Side-Chain Substitutions in a Minibinder Against a GmrSD C-Terminal Domain Protein

The target was the GmrSD restriction endonucleases C-terminal domain-containing protein.

Target sequence: MLAQLKVARPLSMRGYSHRRFQPRWAHHRGKCDAREVVLARSGRGVRRNAACQPVRGVWYSPYDGRVLKSVKQIDVDHVVPLAYAWRSGASRWSQARRRAFANDLNRPELVAVSHSANIAKGGQGPQSWRPSRRSHWCRYATSWITVKHHYRLFVTRGEKVALGNMLRTCRRQ

Starting binder sequence: MKTLADIVRRIERNPRLRRAWERFLDNIPEDENVFPSFKRFLRRHRRELGDAYREGRDFIREYYE

Predicted complex (target, then binder):
Amino acid sequence: MLAQLKVARPLSMRGYSHRRFQPRWAHHRGKCDAREVVLARSGRGVRRNAACQPVRGVWYSPYDGRVLKSVKQIDVDHVVPLAYAWRSGASRWSQARRRAFANDLNRPELVAVSHSANIAKGGQGPQSWRPSRRSHWCRYATSWITVKHHYRLFVTRGEKVALGNMLRTCRRQ
Amino acid sequence: MKTLADIVRRIERNPRLRRAWERFLDNIPEDENVFPSFKRFLRRHRRELGDAYREGRDFIREYYE
């Protein structure tokens, strides 16, 4: 799958704004928004109120191993950051496609993580940042590759090298 | 210093900043993009952060605003 990704130089940041992907989390009729779904499916002992909001649970942040006991401590991270996707080809998409990407519940793009890990990651690619927990590198890299493959986003040369390095941890797991 | 991770490590290694950082992490609004809140934290502590403040501000502006 990694070998199938097109290698190219990054596109311009011109026109980028977070709102080009997601003015807010998407809803389905009579259903929870994407953040609420991710929190519910990724926590243990999760209880939701009538408005789909998780009010109890325990979450494990896979990026740094922190145990989180309140949704106030949790970000839903875009594994491939929105700005990174913009420069990888999403700048050329329709608004509808960018919104679908940002709210995708079927690819491994949305992950519940600690605020500290999300801040440290920022908008960086794997050549510049990776989870502090080496045991998560295989899943982080395969998630990144799966998302970019599905959406036909390209990678830079350094990004591809970093992903390949992380994939080496998959062999013995 | 070139990444937000480097800035976070600097914060965590400084005893005065680390205590403020822990309070910040526990008080971020639950339903929002964390980066506006982080930008305010950086500005509040800009004297102690020096050039790390400017680097962090510019990263957030470029990628999250």

All structures and effects on binding described here were computed, and are best read as plausible estimates rather than measurements.

The starting binder served as the first template, the best design so far against which a mutant was compared. The first mutation, Leu4Phe, replaced a leucine in binder helix 1 that rested against target Ile119. The mutant was predicted to bind far worse than the template. It could not be placed reliably on the target, so the cause was uncertain, but the rigid ring may have been too bulky for the site.

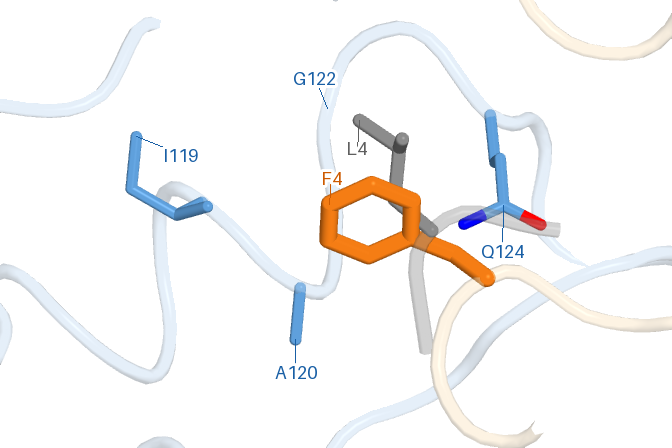
Leu4Phe near target Ile119, Ala120, Gly122 and Gln124, with the old side chain in gray, the new one in orange and target residues in blue. These views use one predicted model apiece and draw its polar contacts as dashes; some don't hold up in repeat predictions, and the text doesn't count them.

Tyr63Phe removed the hydroxyl from a helix 4 residue that lay against target Met13 and Ala83 and hydrogen-bonded through its backbone to target Tyr16. Here the mutation kept predicted binding steady and was not retained. Phe63 held only the Met13 contact, while binder Glu22 gained a salt bridge to target Arg66 and binder Asp26 a hydrogen bond to target Gln73. The hydroxyl appeared dispensable, although these gains may have masked a small cost.

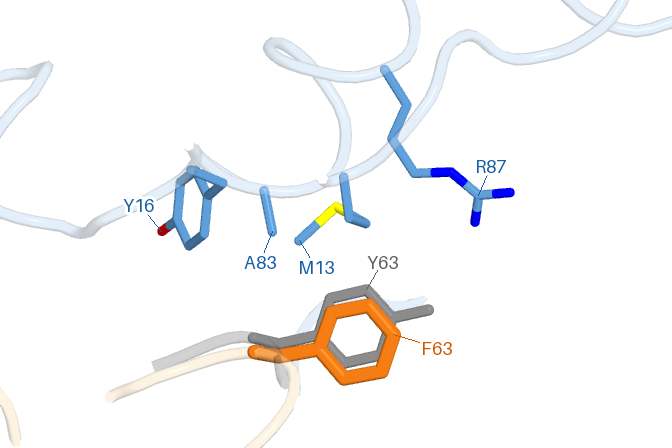
Tyr63Phe with target Met13, Tyr16, Ala83 and Arg87.

Phe24Met altered a helix 2 residue that only grazed target Ile119. Relative to the template, it made the modelled interaction weaker. Methionine grazed Ile119 too, and binder Glu12 gained a hydrogen bond to target Ser116, but binder Ala5, Val34 and Tyr64 lost contacts with target Ala120, Asp75 and Gly122, respectively. Such scattered losses suggested that the ring helped support the binder's own fold.

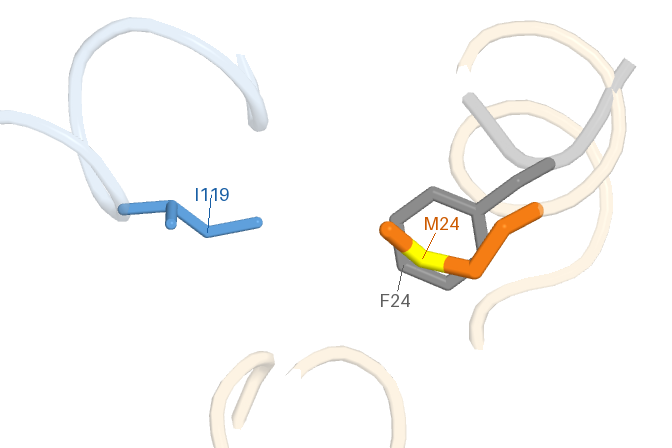
Phe24Met beside target Ile119.

Glu30Ile changed a residue in the loop between binder helices 2 and 3, where it leaned on target Lys72. Binding was expected to fall sharply. No dependable arrangement of the complex emerged. A branched, hydrophobic side chain may have been poorly suited to a loop next to a positively charged lysine.

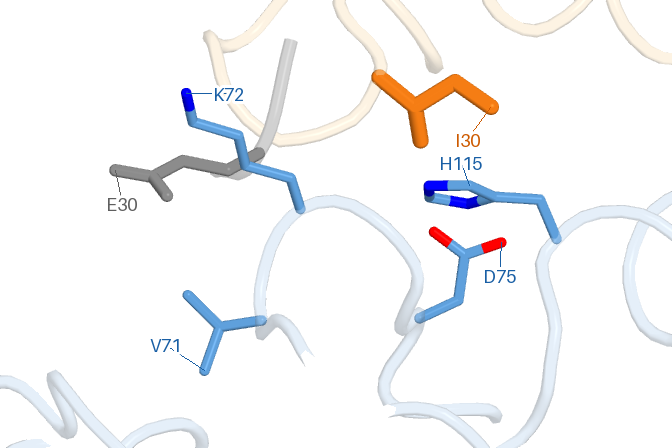
Glu30Ile laid onto the template's pose, with target Val71, Lys72, Asp75 and His115.

Leu4Val shortened the helix 1 leucine that contacted target Ile119. This mutant was predicted to bind more loosely, and its position on the target was uncertain. Valine has less reach than leucine and is less favorable in a helix. Since both a larger and a smaller residue had fared worse, the position seemed to need leucine's particular size and shape.

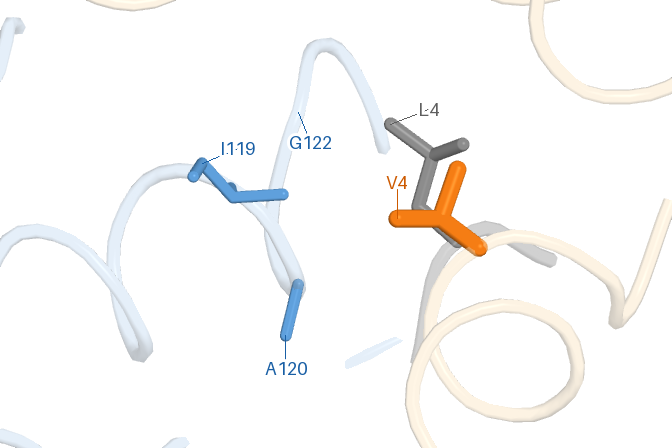
Leu4Val with target Ile119, Ala120 and Gly122.

Phe38Tyr added a hydroxyl to a helix 3 ring that sat against target Ile119. The mutant's computed affinity was lower than the template's. Tyr38 kept the same contact, so the contacts did not explain the decline. One possibility was that the polar hydroxyl lay in hydrophobic surroundings with no hydrogen-bonding partner.

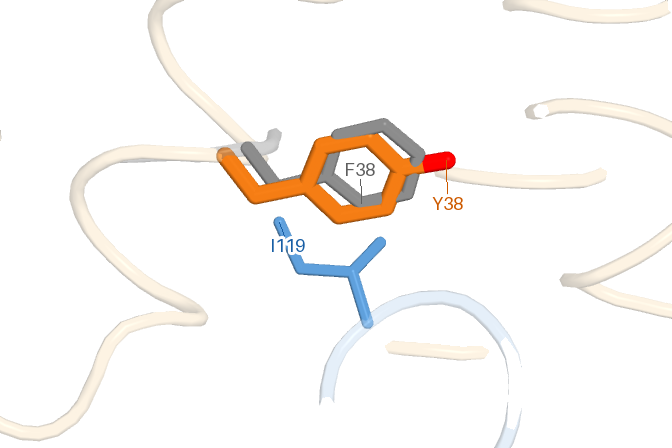
Phe38Tyr beside target Ile119.

Val8Tyr enlarged a helix 1 side chain that met target Ala120. The mutant was predicted to perform far worse than the template and yielded no trustworthy model of the complex. Alanine's small side chain allows a partner helix to approach closely, and a tyrosine there probably crowded the two surfaces.

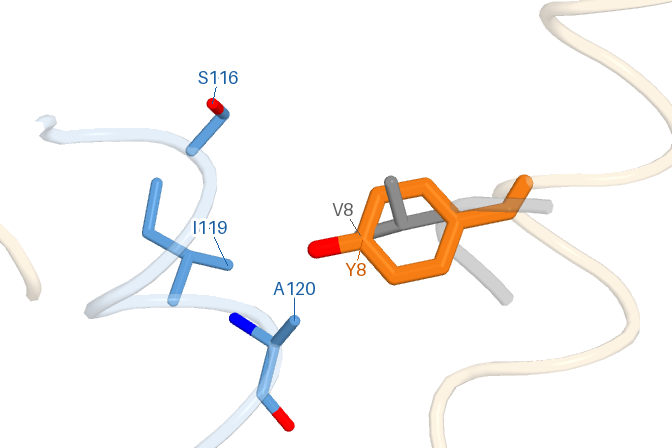
Val8Tyr with target Ser116, Ile119 and Ala120.

Glu32Pro affected a binder loop residue that had no consistent contact with the target. Here the mutation lowered predicted binding, and the binder's placement became doubtful. Proline restricts the backbone and cannot donate a backbone hydrogen bond, so it may have distorted the loop leading into helix 3.

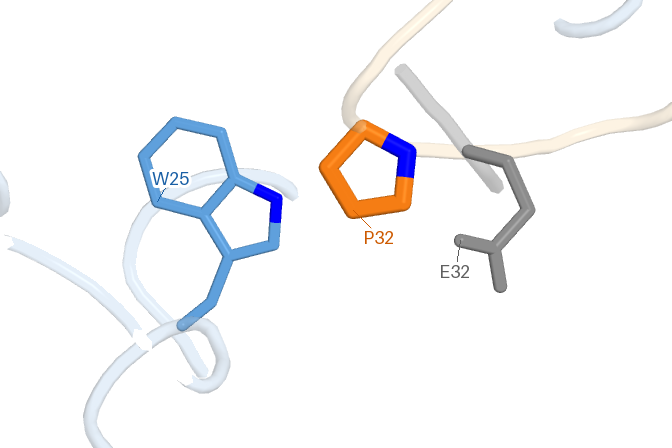
Glu32Pro laid onto the template's pose, with target Trp25.

Tyr63Trp put a larger ring at the helix 4 position that contacted target Met13, Tyr16 and Ala83. The modelled interaction was neither stronger nor weaker, and the template was kept. Trp63 preserved the backbone hydrogen bond to Tyr16 and the Ala83 contact, but exchanged Met13 for target Gly123. Binder Glu12 and Asp26 gained hydrogen bonds to target Ser116 and Gln73, while binder Trp21 left target Ile119. The site apparently accommodated aromatic rings of different sizes.

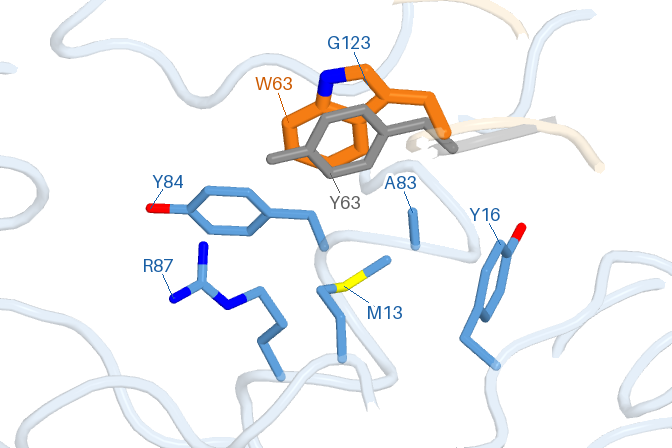
Tyr63Trp with target Met13, Tyr16, Ala83, Tyr84, Arg87 and Gly123.

Glu62Pro replaced a residue near the end of binder helix 4 that brushed target Met13 and Tyr16. Binding was expected to stay level with the template, which again remained in place. Proline brushed the same residues. The Glu12 and Asp26 hydrogen bonds reappeared and binder Tyr63 reached target Gly123, while binder Ala5, Trp21 and Val34 each lost a contact. These shifts may have cancelled, and so near the chain's end there was little helix left for proline to disrupt.

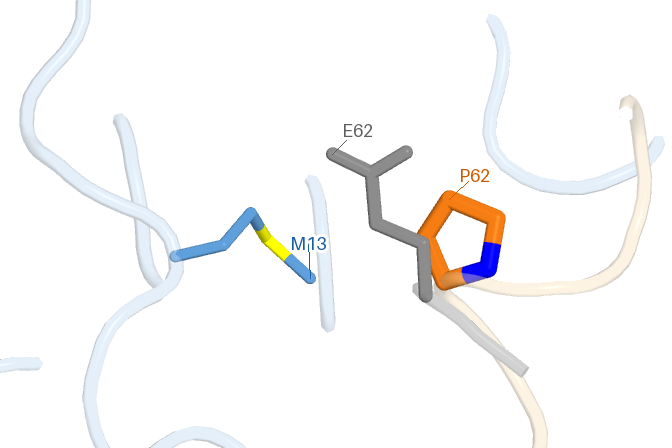
Glu62Pro beside target Met13.

Ile28Val removed a single carbon from a binder loop residue that rested on target His115. The mutant was predicted to bind far more tightly and became the new template. Val28 kept the His115 contact and formed a backbone-to-backbone hydrogen bond with target Lys72. Binder Val8 reached target Ile119, Phe35 reached Asn118, and Asp26 bonded to Gln73, while the binder's Glu30 lost its contact with Lys72 and its Tyr64 lost the bond to target Gly122. The smaller side chain probably let the loop settle close enough for the backbones to pair. The Asp26 bond was an unlikely explanation by itself, having already appeared in mutants that brought no gain.

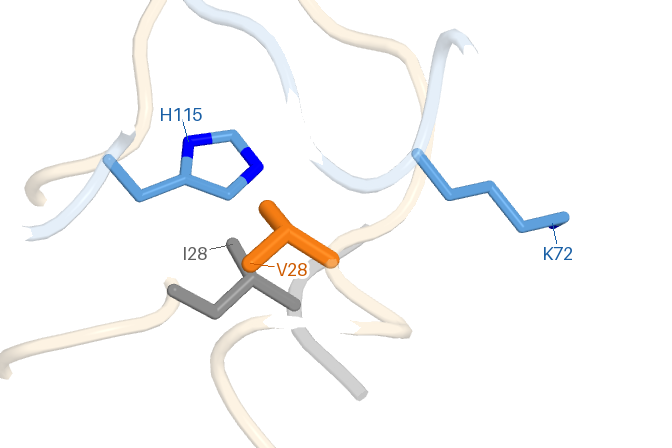
Ile28Val with target Lys72 and His115.

Lys2Met, made on the Val28 template, removed a positive charge from the binder's N-terminal loop, at a position with no lasting target contact. Computed affinity was higher, and this mutation was also carried forward. Met2 likewise made no lasting contact, and binder Leu4 lost touch with target Ile119, so the contacts gave no reason for the gain. Reduced repulsion from the arginine- and lysine-rich target was one possibility.

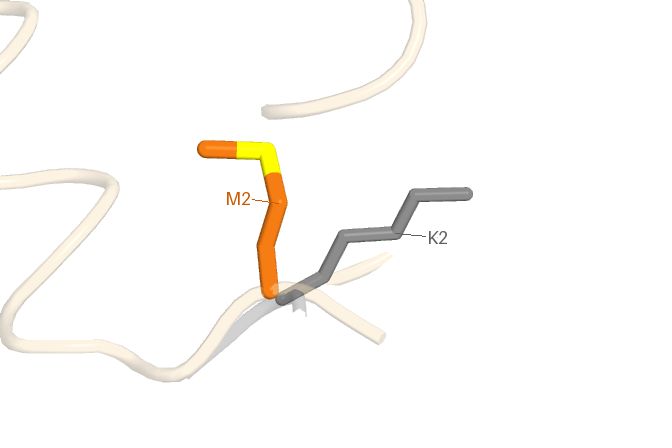
Lys2Met, with no target residue close enough to be drawn.

Tyr63Glu, made on the template carrying Met2 and Val28, put an acid in place of the ring that contacted target Met13, Tyr16 and Ala83. The mutant was predicted to perform worse than the template. Glu63 only skimmed those residues and target Arg87, and formed no salt bridge. Binder Trp21, Phe59 and Glu65 lost contacts, although Leu4, Val8 and Phe24 gained some around target Ile119 and Ala120. Since phenylalanine and tryptophan had been tolerated, the important feature at position 63 seemed to be a broad aromatic surface.

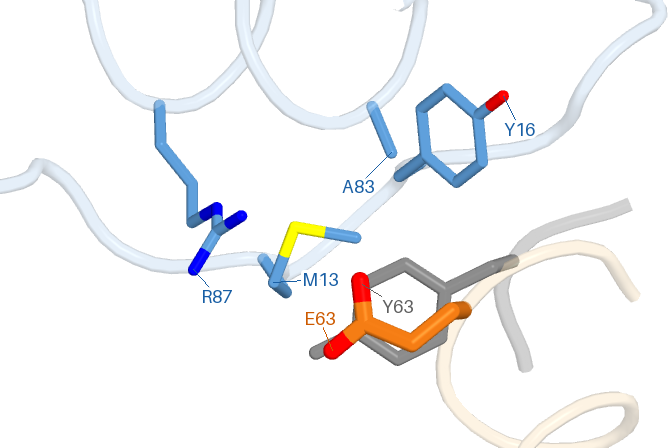
Tyr63Glu with target Met13, Tyr16, Ala83 and Arg87.

Glu65Met changed the binder's last residue, whose backbone hydrogen-bonded to target Ser17 and to the backbone of target His18. Here the mutation lowered predicted binding. Met65 made only glancing contact with both. Binder Tyr64 came to rest on target Gly123, but the Val28 bond to target Lys72 and the contact of binder Phe59 with target Gly122 disappeared. Although glutamate had bonded through its backbone, its charge may have helped hold the tail near target Arg19 and Arg20.

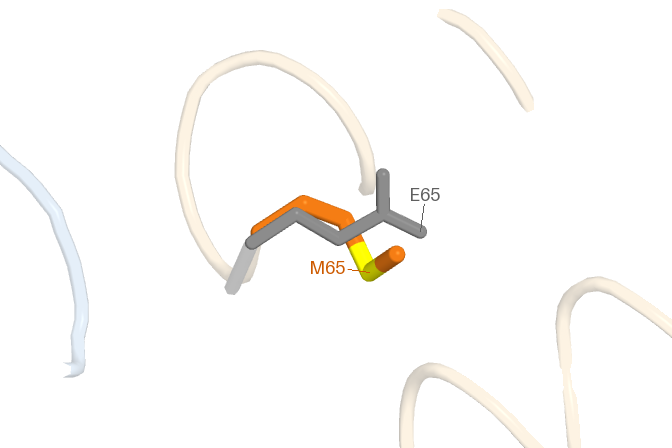
Glu65Met, with no target residue close enough to be drawn.

Glu65His placed a polar ring at the same terminal position, where glutamate had bonded to target Ser17 and His18. Relative to the template, the modelled interaction was weaker. His65 instead hydrogen-bonded to the backbone of target Tyr16. Binder Val8 and Phe24 gained contacts with target Ala120 and Ile119, respectively, while binder Trp21 left Ile119. Both replacements at position 65 had removed a negative charge and lost the original bonds, which suggested that the acid helped position the tail.

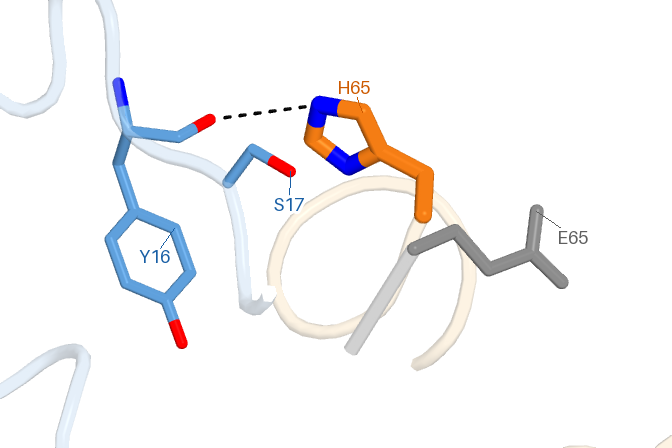
Glu65His with target Tyr16 and Ser17.

Trp21Phe reduced a helix 2 ring that covered target Ser116 and Ile119. Binding was expected to remain about level with the template, and the mutation was not adopted. Phe21 contacted only Ile119, which binder Leu4 also regained. The smaller ring apparently supplied enough hydrophobic surface, perhaps with help from the leucine.

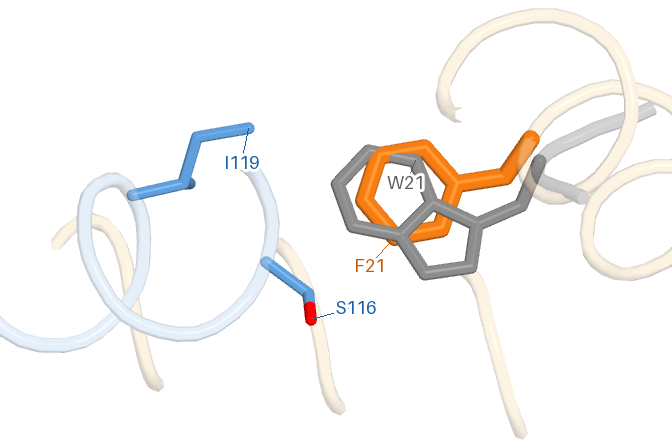
Trp21Phe with target Ser116 and Ile119.

Val34Pro altered a residue at the start of binder helix 3 that nestled against target Asp75, His115 and Ile119. The mutant was predicted to bind far more loosely. Pro34 kept Asp75 and Ile119 but lost His115. The Val28 bond to target Lys72 also vanished, as did the target contacts of binder Ala5 and Phe59, while Leu4, Val8 and Phe24 gained others. Proline probably reshaped the junction of loop and helix and shifted the binder on the target.

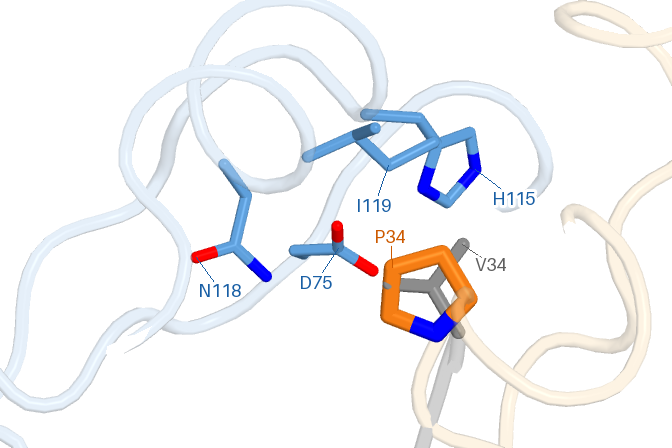
Val34Pro with target Asp75, His115, Asn118 and Ile119.

The best design overall was therefore Lys2Met/Ile28Val. It was predicted to bind far better than the starting binder, and its interface was modelled with confidence.

Final binder sequence: MMTLADIVRRIERNPRLRRAWERFLDNVPEDENVFPSFKRFLRRHRRELGDAYREGRDFIREYYE

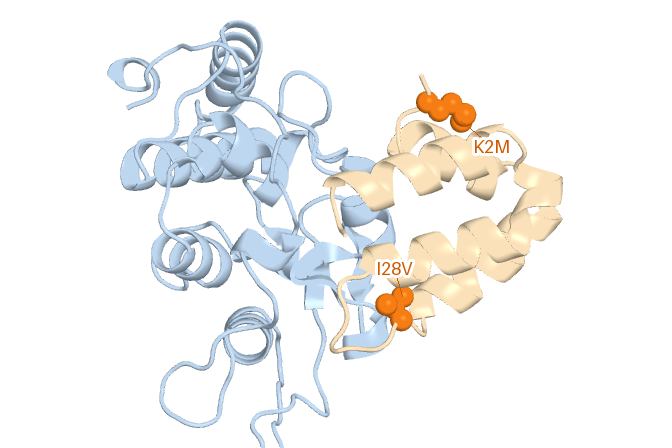
The final complex, with the target in pale blue, the binder in pale orange and the side chains of the Lys2Met/Ile28Val mutations as orange spheres.

Taken together, the predictions favored a closely fitted hydrophobic surface around target His115, Ser116, Ile119 and Ala120, supplied by binder Ala5, Trp21, Leu25, Val34, Phe35 and Phe38. Position 21 accepted tryptophan or phenylalanine, whereas position 38 preferred phenylalanine to tyrosine. Just beside this surface, Leu4, Val8 and Phe24 did better than the replacements tried.

Along the edge formed by target Val71, Lys72 and Gln73, the predictions favored valine at binder position 28, where the two backbones could pair, and glutamate over isoleucine at position 30. Binder Glu12 and Asp26 added polar contacts to target Arg66 and Gln73. The patch around target Met13 and Ala83 called for an aromatic ring at position 63, with glutamate at position 65 and its backbone bonded to target Ser17 and His18. At position 2, away from the interface, methionine was preferred to lysine. The changes to avoid, on these predictions, were large rings at positions 4 and 8, an acid at 63, loss of the acids at 30 and 65, and proline at 32 or 34.